# Side-chain changes in a nanobody directed at a TonB C-terminal domain

An exposed β-strand offers a binder backbone hydrogen bonds, but these are much the same in any protein, so recognition also depends on the surrounding side chains. On the TonB C-terminal domain-containing protein of an unclassified Sphingopyxis, those surroundings were chemically mixed, with aromatic and aliphatic residues lying near several arginines. A binder had to cover nonpolar surface while accommodating positive charge.

Target sequence: MKSGAILMAGMLALMATPGAAQSLAQAPVPKGIPNTWIDIMGAPQEMQDRLIGQRRDIRFTLAVGATGRPTGCTHNGSDALGRDVGALTCEQAMRRARFTPAADAAGNPVAGQWSGRAVWCYGDSCLHR

Starting nanobody sequence: QVQLQESGGGLVQAGGSLRLSCAASGSVSSISAVDWDRQAPGKQRELVATITKGGIIKYADSVKGRFTISRDNAKNTVYLQMNSLKPEDTAVYYCNAIEIVSKFFGWYYWGQGTQVTVSS

The two are predicted to dock like this:
């Protein structure tokens, strides 16, 4: 490139950086079935008791490194029960989740994000919104 | 895993009708309920209708009498029949499925949405 000019520093560049027109990066893809990452047997009995008659929908987002392992987790639990089951969701997903990592346009593995939505509930409360 | 695909959206004049479909594939036998939600620009996502595996149906007040949710178990598809459409029904409509995974834990699946635009 001759960039005749200064541009080289922009890096980027390459290529049709029309990324806005097309998403060329591959998102992280879970290995296995994500809902198996969460094991209710790992929840303390007190938390299980608190879920009777309750429901918390926990959205969580994993930062997934280029190796395909999670590197961070956030969740939307906001009250006492929601924070506790959200933290448990993140703890177990951080330990158990594995991914084919995201990829850039050239096919190189890169960091990415993946989100899931768990519902902590009991019996019929899982069905009523 | 369950995958959901919405279809049936489009542009329609006020007073018209559309039928949305939510086709489920994958391990569908464990789905316990299917919801339709919608989100208009600048607004929060809201529940529109729910149908459970046991056949319990609920609707948002804003759509009662105009929308009907139904299910075809042979096709693993849930429908939302939308009649008497109004401009305020304009939104992206999302299908969500709830799988009960264990005694205290369920999992949500959702599609990417289908646009419904109601012109006056």
């Amino acid at each position: 490139m001759k960039s005749g000019a200064i541009l080289m520093a922009g890096m980027l560049a390459l290529m049709a950086t029309p990324g806005a027109a097309q998403s060329l990066a591959q998102a992280p893809v879970p290995k296995g079935i994500p809902n198996t990452w969460i094991d209710i047997m790992g929840a303390p009995q007190e938390m299980q008791d608190r879920l009777i008659g309750q429901r918390r929908d926990i959205r969580f987002t994993l930062a997934v490194g280029a190796t395909g392992r999670p590197t961070g987790c956030t969740h939307n639990g906001s009250d006492a029960l929601g924070r506790d089951v959200g933290a448990l969701t993140c703890e177990q997903a951080m330990r158990r989740a594995r991914f084919t990592p995201a990829a850039d346009a050239a096919g190189n593995p890169v960091a990415g994000q993946w989100s899931g939505r768990a519902v902590w509930c009991y019996g019929d409360s899982c069905l009523h919104r | 895993q369950v995958q959901l695909q919405e279809s049936g959206g489009g542009l329609v004049q006020a007073g018209g009708s559309l039928r949305l479909s939510c086709a489920a594939s994958g391990s569908v036998s464990s789905i316990s309920a299917v919801d339709w939600d919608r989100q208009a620009p600048g607004k929060q996502r809201e529940l529109v209708a729910t149908i459970t595996k046991g056949g319990i149906i609920k609707y948002a007040d804003s759509v009662k009498g105009r929308f009907t949710i139904s299910r075809d178990n042979a096709k693993n598809t849930v429908y939302l029949q939308m009649n008497s459409l109004k401009p305020e029904d304009t939104a992206v409509y999302y299908c969500n499925a709830i799988e009960i995974v264990s005694k205290f834990f369920g999992w949500y699946y959702w599609g990417q949405g289908t646009q419904v635009t109601v012109s006056s």

Residues were numbered sequentially along each chain, without an antibody numbering scheme. All structures were computed, and every statement about binding is a prediction drawn from a modelled interface, not a measurement.

In the starting model, the nanobody's third complementarity-determining region (CDR3) ran alongside the target strand. The backbones of binder Phe104, Gly106 and Tyr108 were hydrogen-bonded to those of target Cys121, Val119 and Arg117, respectively. Each mutant was made from, and compared with, the best nanobody so far, termed the reference.

## Lysine 103 to isoleucine, phenylalanine 105 to asparagine, tyrosine 108 to asparagine

This mutant ranked lower than the starting design. In the reference, binder Lys103 lay against target Tyr122, Phe105 against target Ile38, Ala118 and Trp120, and Tyr108 against target Arg117 and Val119. Small, polar asparagines would probably cover these surfaces poorly, although the mutant could not be placed reliably enough to confirm this.

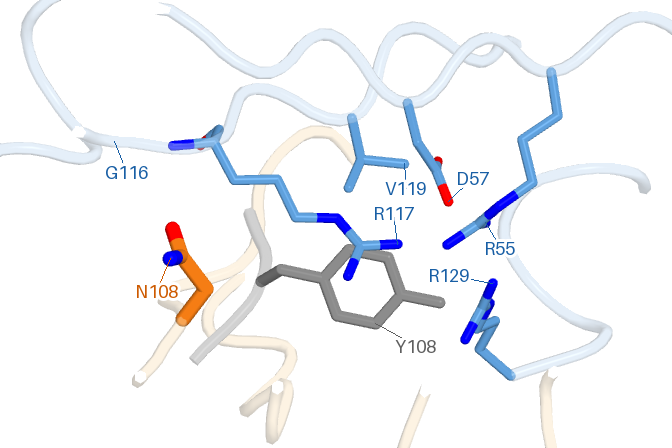
Tyrosine 108 to asparagine near target Arg117, Val119 and Arg129, with the old side chain gray, the new one orange and target residues blue. Each close-up shows one of several predicted models, with close polar atoms joined by dashes; the text counts only contacts that most of the models share.

## Serine 32 to asparagine, glycine 106 to arginine

Predicted affinity was lower, and the binding geometry was uncertain. Binder Ser32 had only grazed target Leu127, whereas Gly106 had paired with the backbone of target Val119. A long, charged side chain may have disturbed that pairing.

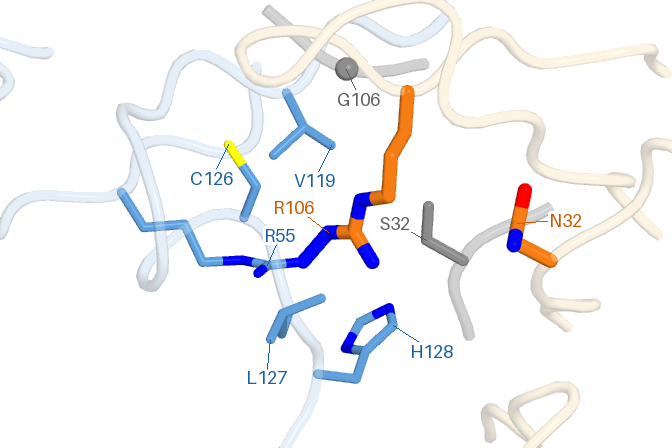
Glycine 106 to arginine and serine 32 to asparagine, with target Arg55, Val119 and Leu127.

## Glycine 106 to asparagine, tryptophan 107 to phenylalanine

The modelled interaction weakened, leaving no dependable structure. Binder Trp107 had rested on target Pro34, Asn35, Phe60 and Ala118. A smaller ring there, added bulk at binder position 106, or both could have been responsible.

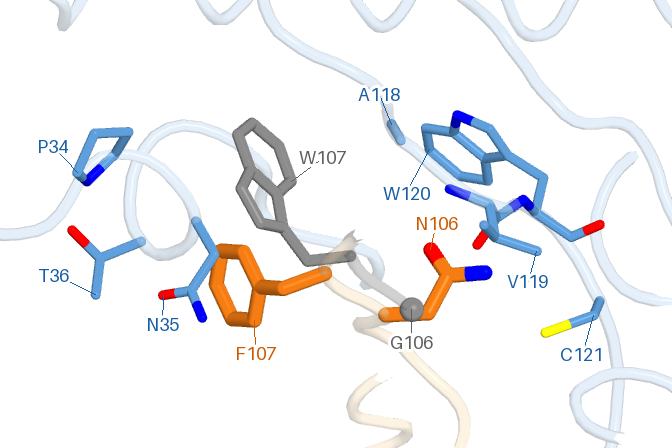
Tryptophan 107 to phenylalanine and glycine 106 to asparagine, overlaid on the reference pose near target Pro34, Asn35 and Val119.

## Serine 32 to threonine, tyrosine 109 to histidine

The ranking was essentially unchanged, and the starting design remained the reference. Binder Thr32 gained a hydrogen bond to the backbone of target Cys126, but His109 lacked the tyrosine's bond to target Asn35, and binder Gln1 lost its packing against target Pro34. The gain and losses may have cancelled.

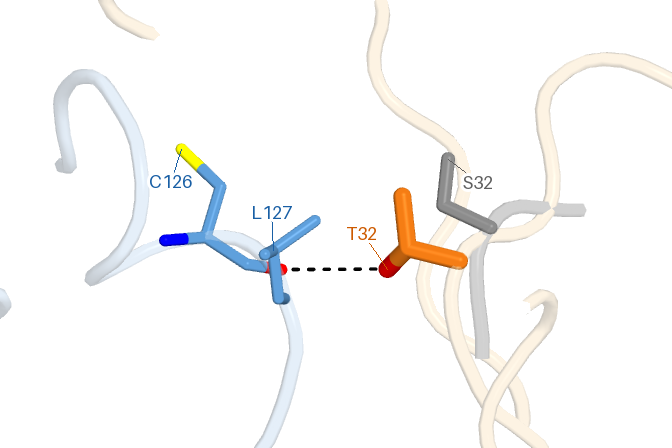
Serine 32 to threonine beside target Cys126 and Leu127.

## Serine 32 to asparagine, phenylalanine 105 to leucine

Predicted affinity was higher, and both changes entered the reference. Binder Asn32, like the serine, hardly reached target Leu127. Leu105 kept the phenylalanine's contacts with target Ile38 and Trp120 but not Ala118. An aliphatic side chain thus seemed adequate for this nonpolar patch, though the contacts did not explain the improvement.

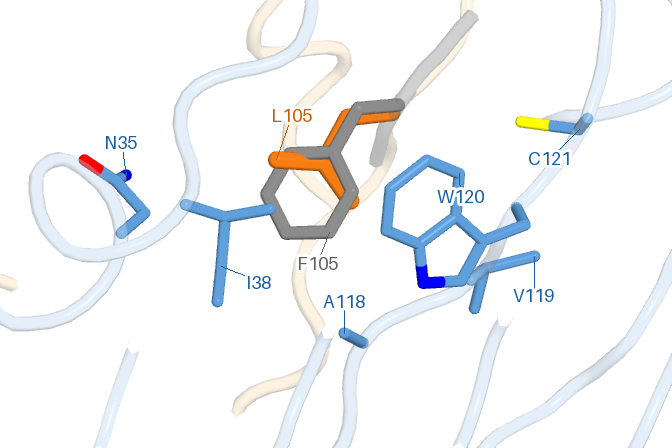
Phenylalanine 105 to leucine among target Ile38, Ala118 and Trp120.

## Isoleucine 56 to serine, isoleucine 98 to leucine, phenylalanine 104 to tyrosine

This mutant ranked far higher and became the reference. Binder position 56 made no stable target contact before or after. Where Ile98 had merely brushed the target, Leu98 settled against target Leu127, perhaps because leucine branches farther from the backbone. Tyr104 retained packing with target Ile40 and Tyr122 and the backbone bond to Cys121, while giving up target Gln48 and Leu51.

Elsewhere, binder Thr52 came to rest on target Leu127, and binder Asn96 gained a hydrogen bond to target Arg117. Binder Leu105 lost target Trp120, and binder Tyr109 lost its bond to target Asn35. The interface had apparently readjusted, and no single change could be credited.

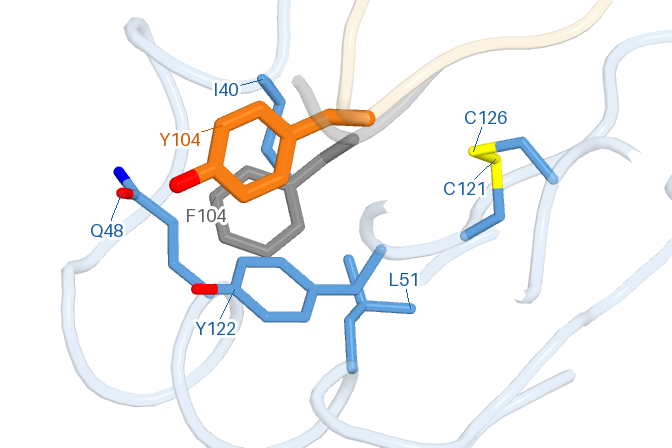
Phenylalanine 104 to tyrosine, with target Ile40, Gln48, Leu51 and Tyr122.

## Glycine 106 to arginine, tryptophan 107 to asparagine

The modelled interaction became far weaker, and no reliable complex emerged. In the reference, binder Trp107 spanned target Pro34, Asn35, Ile38, Phe60 and Ala118. Asparagine was unlikely to cover so broad a surface, and arginine may also have strained the adjacent backbone pairing.

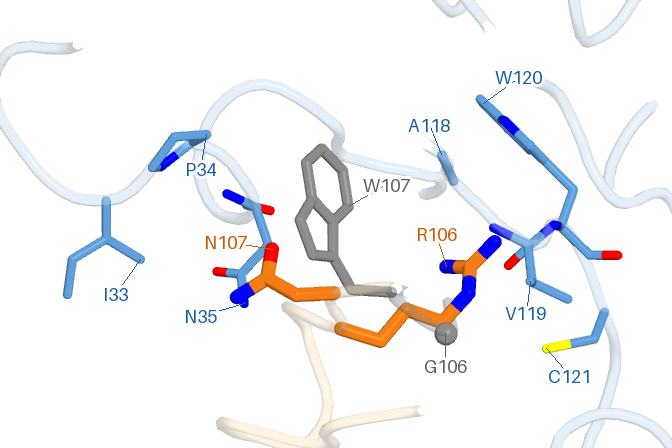
Glycine 106 to arginine and tryptophan 107 to asparagine, superimposed on the reference pose near target Pro34, Ala118 and Val119.

## Glutamate 99 to aspartate, tyrosine 104 to phenylalanine

These changes lowered predicted affinity. Either acid at binder position 99 only skimmed target Asn35. Phe104 kept the tyrosine's contacts and regained target Gln48 and Leu51, so the contacts gave no clear reason for the decline. The missing hydroxyl or the shorter acid may have mattered.

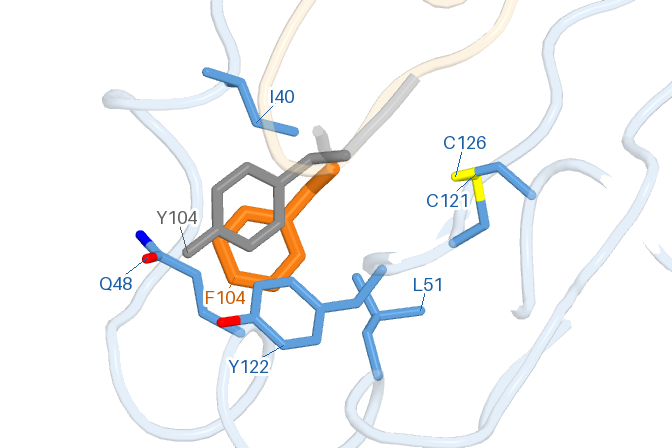
Tyrosine 104 to phenylalanine near target Ile40, Gln48, Leu51 and Tyr122.

## Tyrosine 104 to arginine, tyrosine 109 to glycine

The mutant ranked far lower, and its placement was unresolved. Binder Tyr104 had lain against target Ile40 and Tyr122, surfaces probably better suited to a ring than to a flexible cation. Binder Tyr109 had scarcely met target Asn35, but glycine there could have loosened the loop.

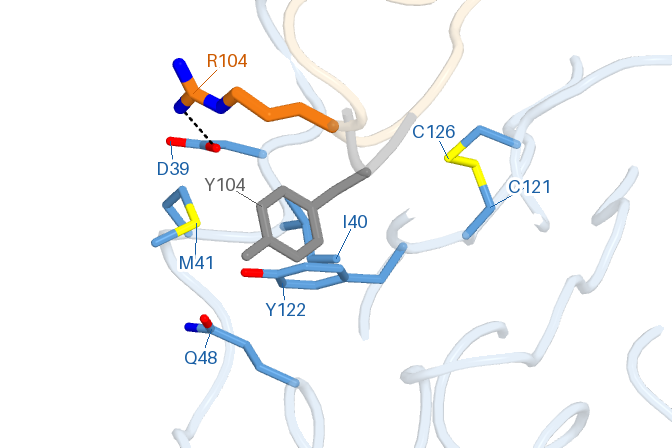
Tyrosine 104 to arginine, with target Ile40, Cys121 and Tyr122.

## Asparagine 96 to arginine, leucine 105 to alanine, glycine 106 to alanine

Predicted affinity was far lower, with no trustworthy geometry to inspect. Binder Asn96 had hydrogen-bonded to target Arg117, which another arginine might repel. Ala105 may have been too short to reach target Ile38, while Ala106 added a methyl group within the paired segment.

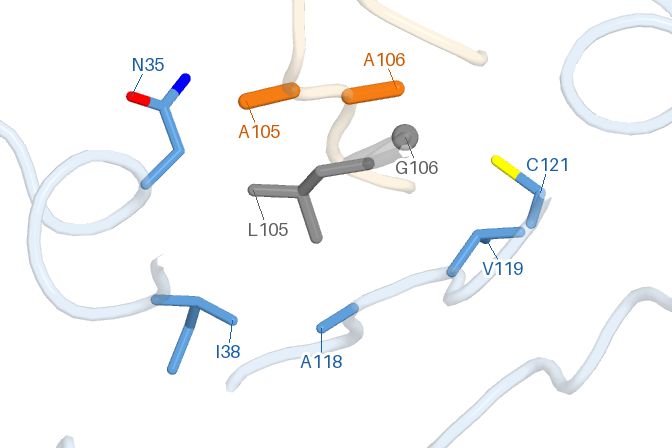
Glycine 106 to alanine and leucine 105 to alanine, laid over the reference pose beside target Ile38 and Val119.

## Tyrosine 104 to phenylalanine, tryptophan 107 to phenylalanine

A much weaker modelled interaction resulted. Binder Phe107 kept target Asn35, Ile38 and Ala118 but lost Pro34 and Phe60. Binder Phe104 regained target Gln48 and Leu51, and binder Leu105 regained target Trp120. However, binder Thr52 and Leu98 left target Leu127, and binder Tyr108 left target Asp57. The decline exceeded that of the earlier mutant restoring Phe104, suggesting that tryptophan's larger ring mattered.

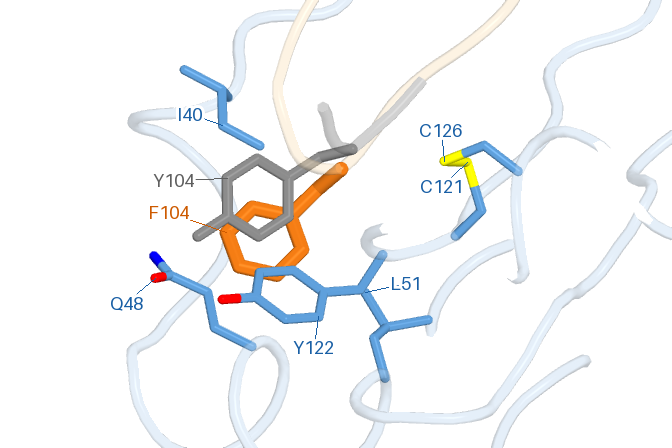
Tyrosine 104 to phenylalanine beside target Gln48, Leu51 and Tyr122.

## Aspartate 35 to glutamate, tyrosine 104 to glutamate, glycine 106 to serine

This combination ranked far lower and could not be positioned with confidence. Binder Asp35 had formed a salt bridge with target Arg129, which a longer acid might have distorted. Glu104 put a charge where a ring had covered target Ile40 and Tyr122, and Ser106 added bulk opposite target Val119. Any of these could have contributed.

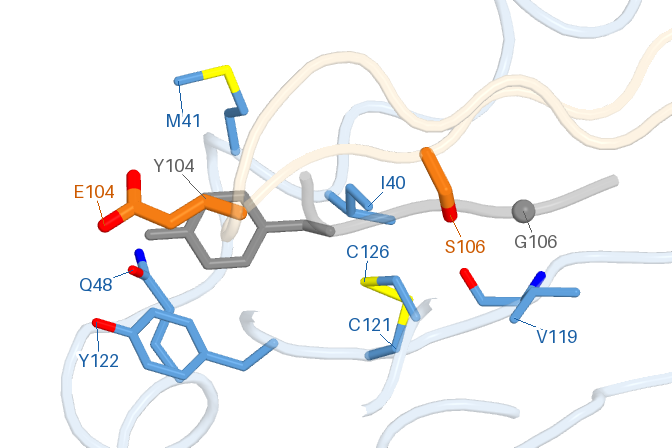
Tyrosine 104 to glutamate and glycine 106 to serine, with target Ile40, Val119 and Tyr122.

## Tyrosine 104 to phenylalanine, glycine 106 to alanine, tyrosine 108 to isoleucine

Predicted affinity fell far below that of the reference, although the changed residues all kept their backbone bonds. Binder Ile108 still lay against target Arg117 and Val119 but lacked the tyrosine's hydrogen bond to target Arg55 and its packing against Asp57. Binder Phe104 exchanged target Ile40 for Gln48 and Leu51, and binder Thr52 and Leu98 lost target Leu127.

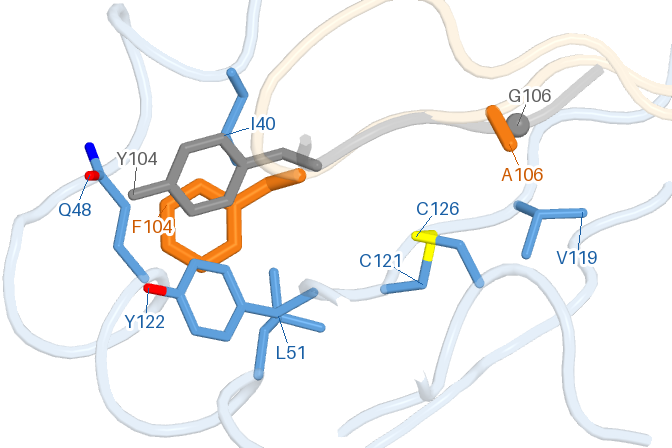
Tyrosine 104 to phenylalanine and glycine 106 to alanine near target Ile40, Val119 and Tyr122.

## Tyrosine 104 to phenylalanine, glycine 106 to alanine

The modelled interaction was weaker than in the reference. Binder Ala106 kept its bond to target Val119, Phe104 added target Gln48 and Leu51, and binder Leu105 regained target Trp120. Binder Thr52 lost target Leu127, and binder Lys103 lost its backbone bond to target Gly123. This mutant differed from the previous one only in retaining Tyr108, and it declined less. The tyrosine therefore appeared valuable, plausibly through its reach to target Arg55 and Asp57.

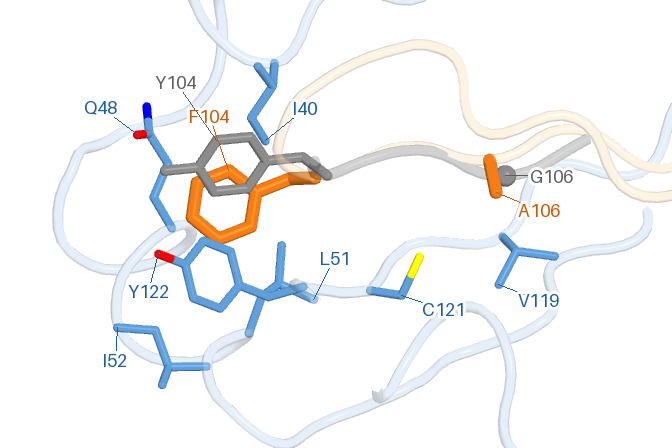
Tyrosine 104 to phenylalanine and glycine 106 to alanine, with target Gln48, Leu51 and Val119.

## Serine 102 to alanine, leucine 105 to arginine

This mutant ranked far lower and yielded no dependable complex. Binder Ser102 had made only glancing contact with target Cys126, whereas Leu105 had rested on target Ile38. A charge facing that nonpolar patch seemed the likelier cause, though the changes were not separated.

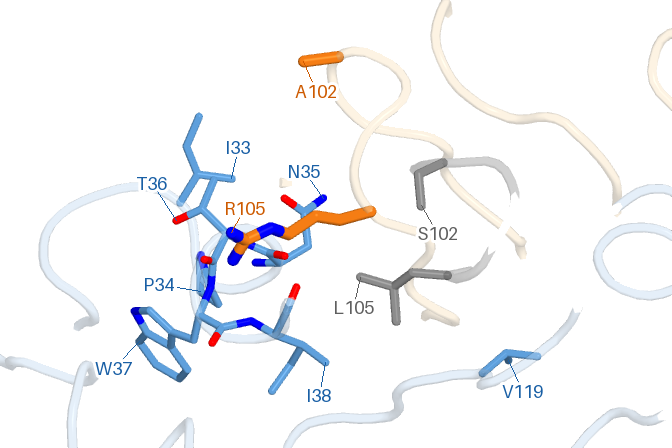
Leucine 105 to arginine and serine 102 to alanine, overlaid on the reference pose near target Asn35, Trp37 and Ile38.

## The final reference

The best design ranked far higher than the start and had a confidently predicted interface. It carried serine 32 to asparagine, isoleucine 56 to serine, isoleucine 98 to leucine, phenylalanine 104 to tyrosine and phenylalanine 105 to leucine.

Final sequence: QVQLQESGGGLVQAGGSLRLSCAASGSVSSINAVDWDRQAPGKQRELVATITKGGSIKYADSVKGRFTISRDNAKNTVYLQMNSLKPEDTAVYYCNALEIVSKYLGWYYWGQGTQVTVSS

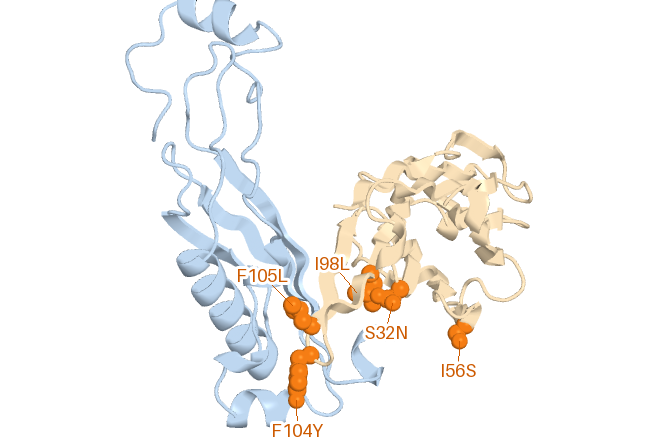
The final complex, with the target pale blue, the binder pale orange and side chains that differ from the start as orange spheres.

## What the target asked of a binder

The predictions favored a CDR3 paired with the backbone of target Arg117, Val119, Cys121 and Gly123. Along it, they favored tyrosine at 104 against target Ile40 and Tyr122, a nonpolar leucine at 105 against target Ile38, and glycine at 106. They also preferred a broad tryptophan ring at 107, reaching target Pro34 and Phe60, and tyrosine at 108, bonding to target Arg55. Around this core, binder Thr52 and Leu98 covered target Leu127, binder Asn96 bonded to target Arg117, and binder Asp35 and Asp37 formed salt bridges with target Arg129.

The predictions disfavored mutants with charge at binder positions 104 to 106, smaller residues at 107 or 108, or any replacement of Gly106. Because changes always came in groups, most of these preferences remained inferences.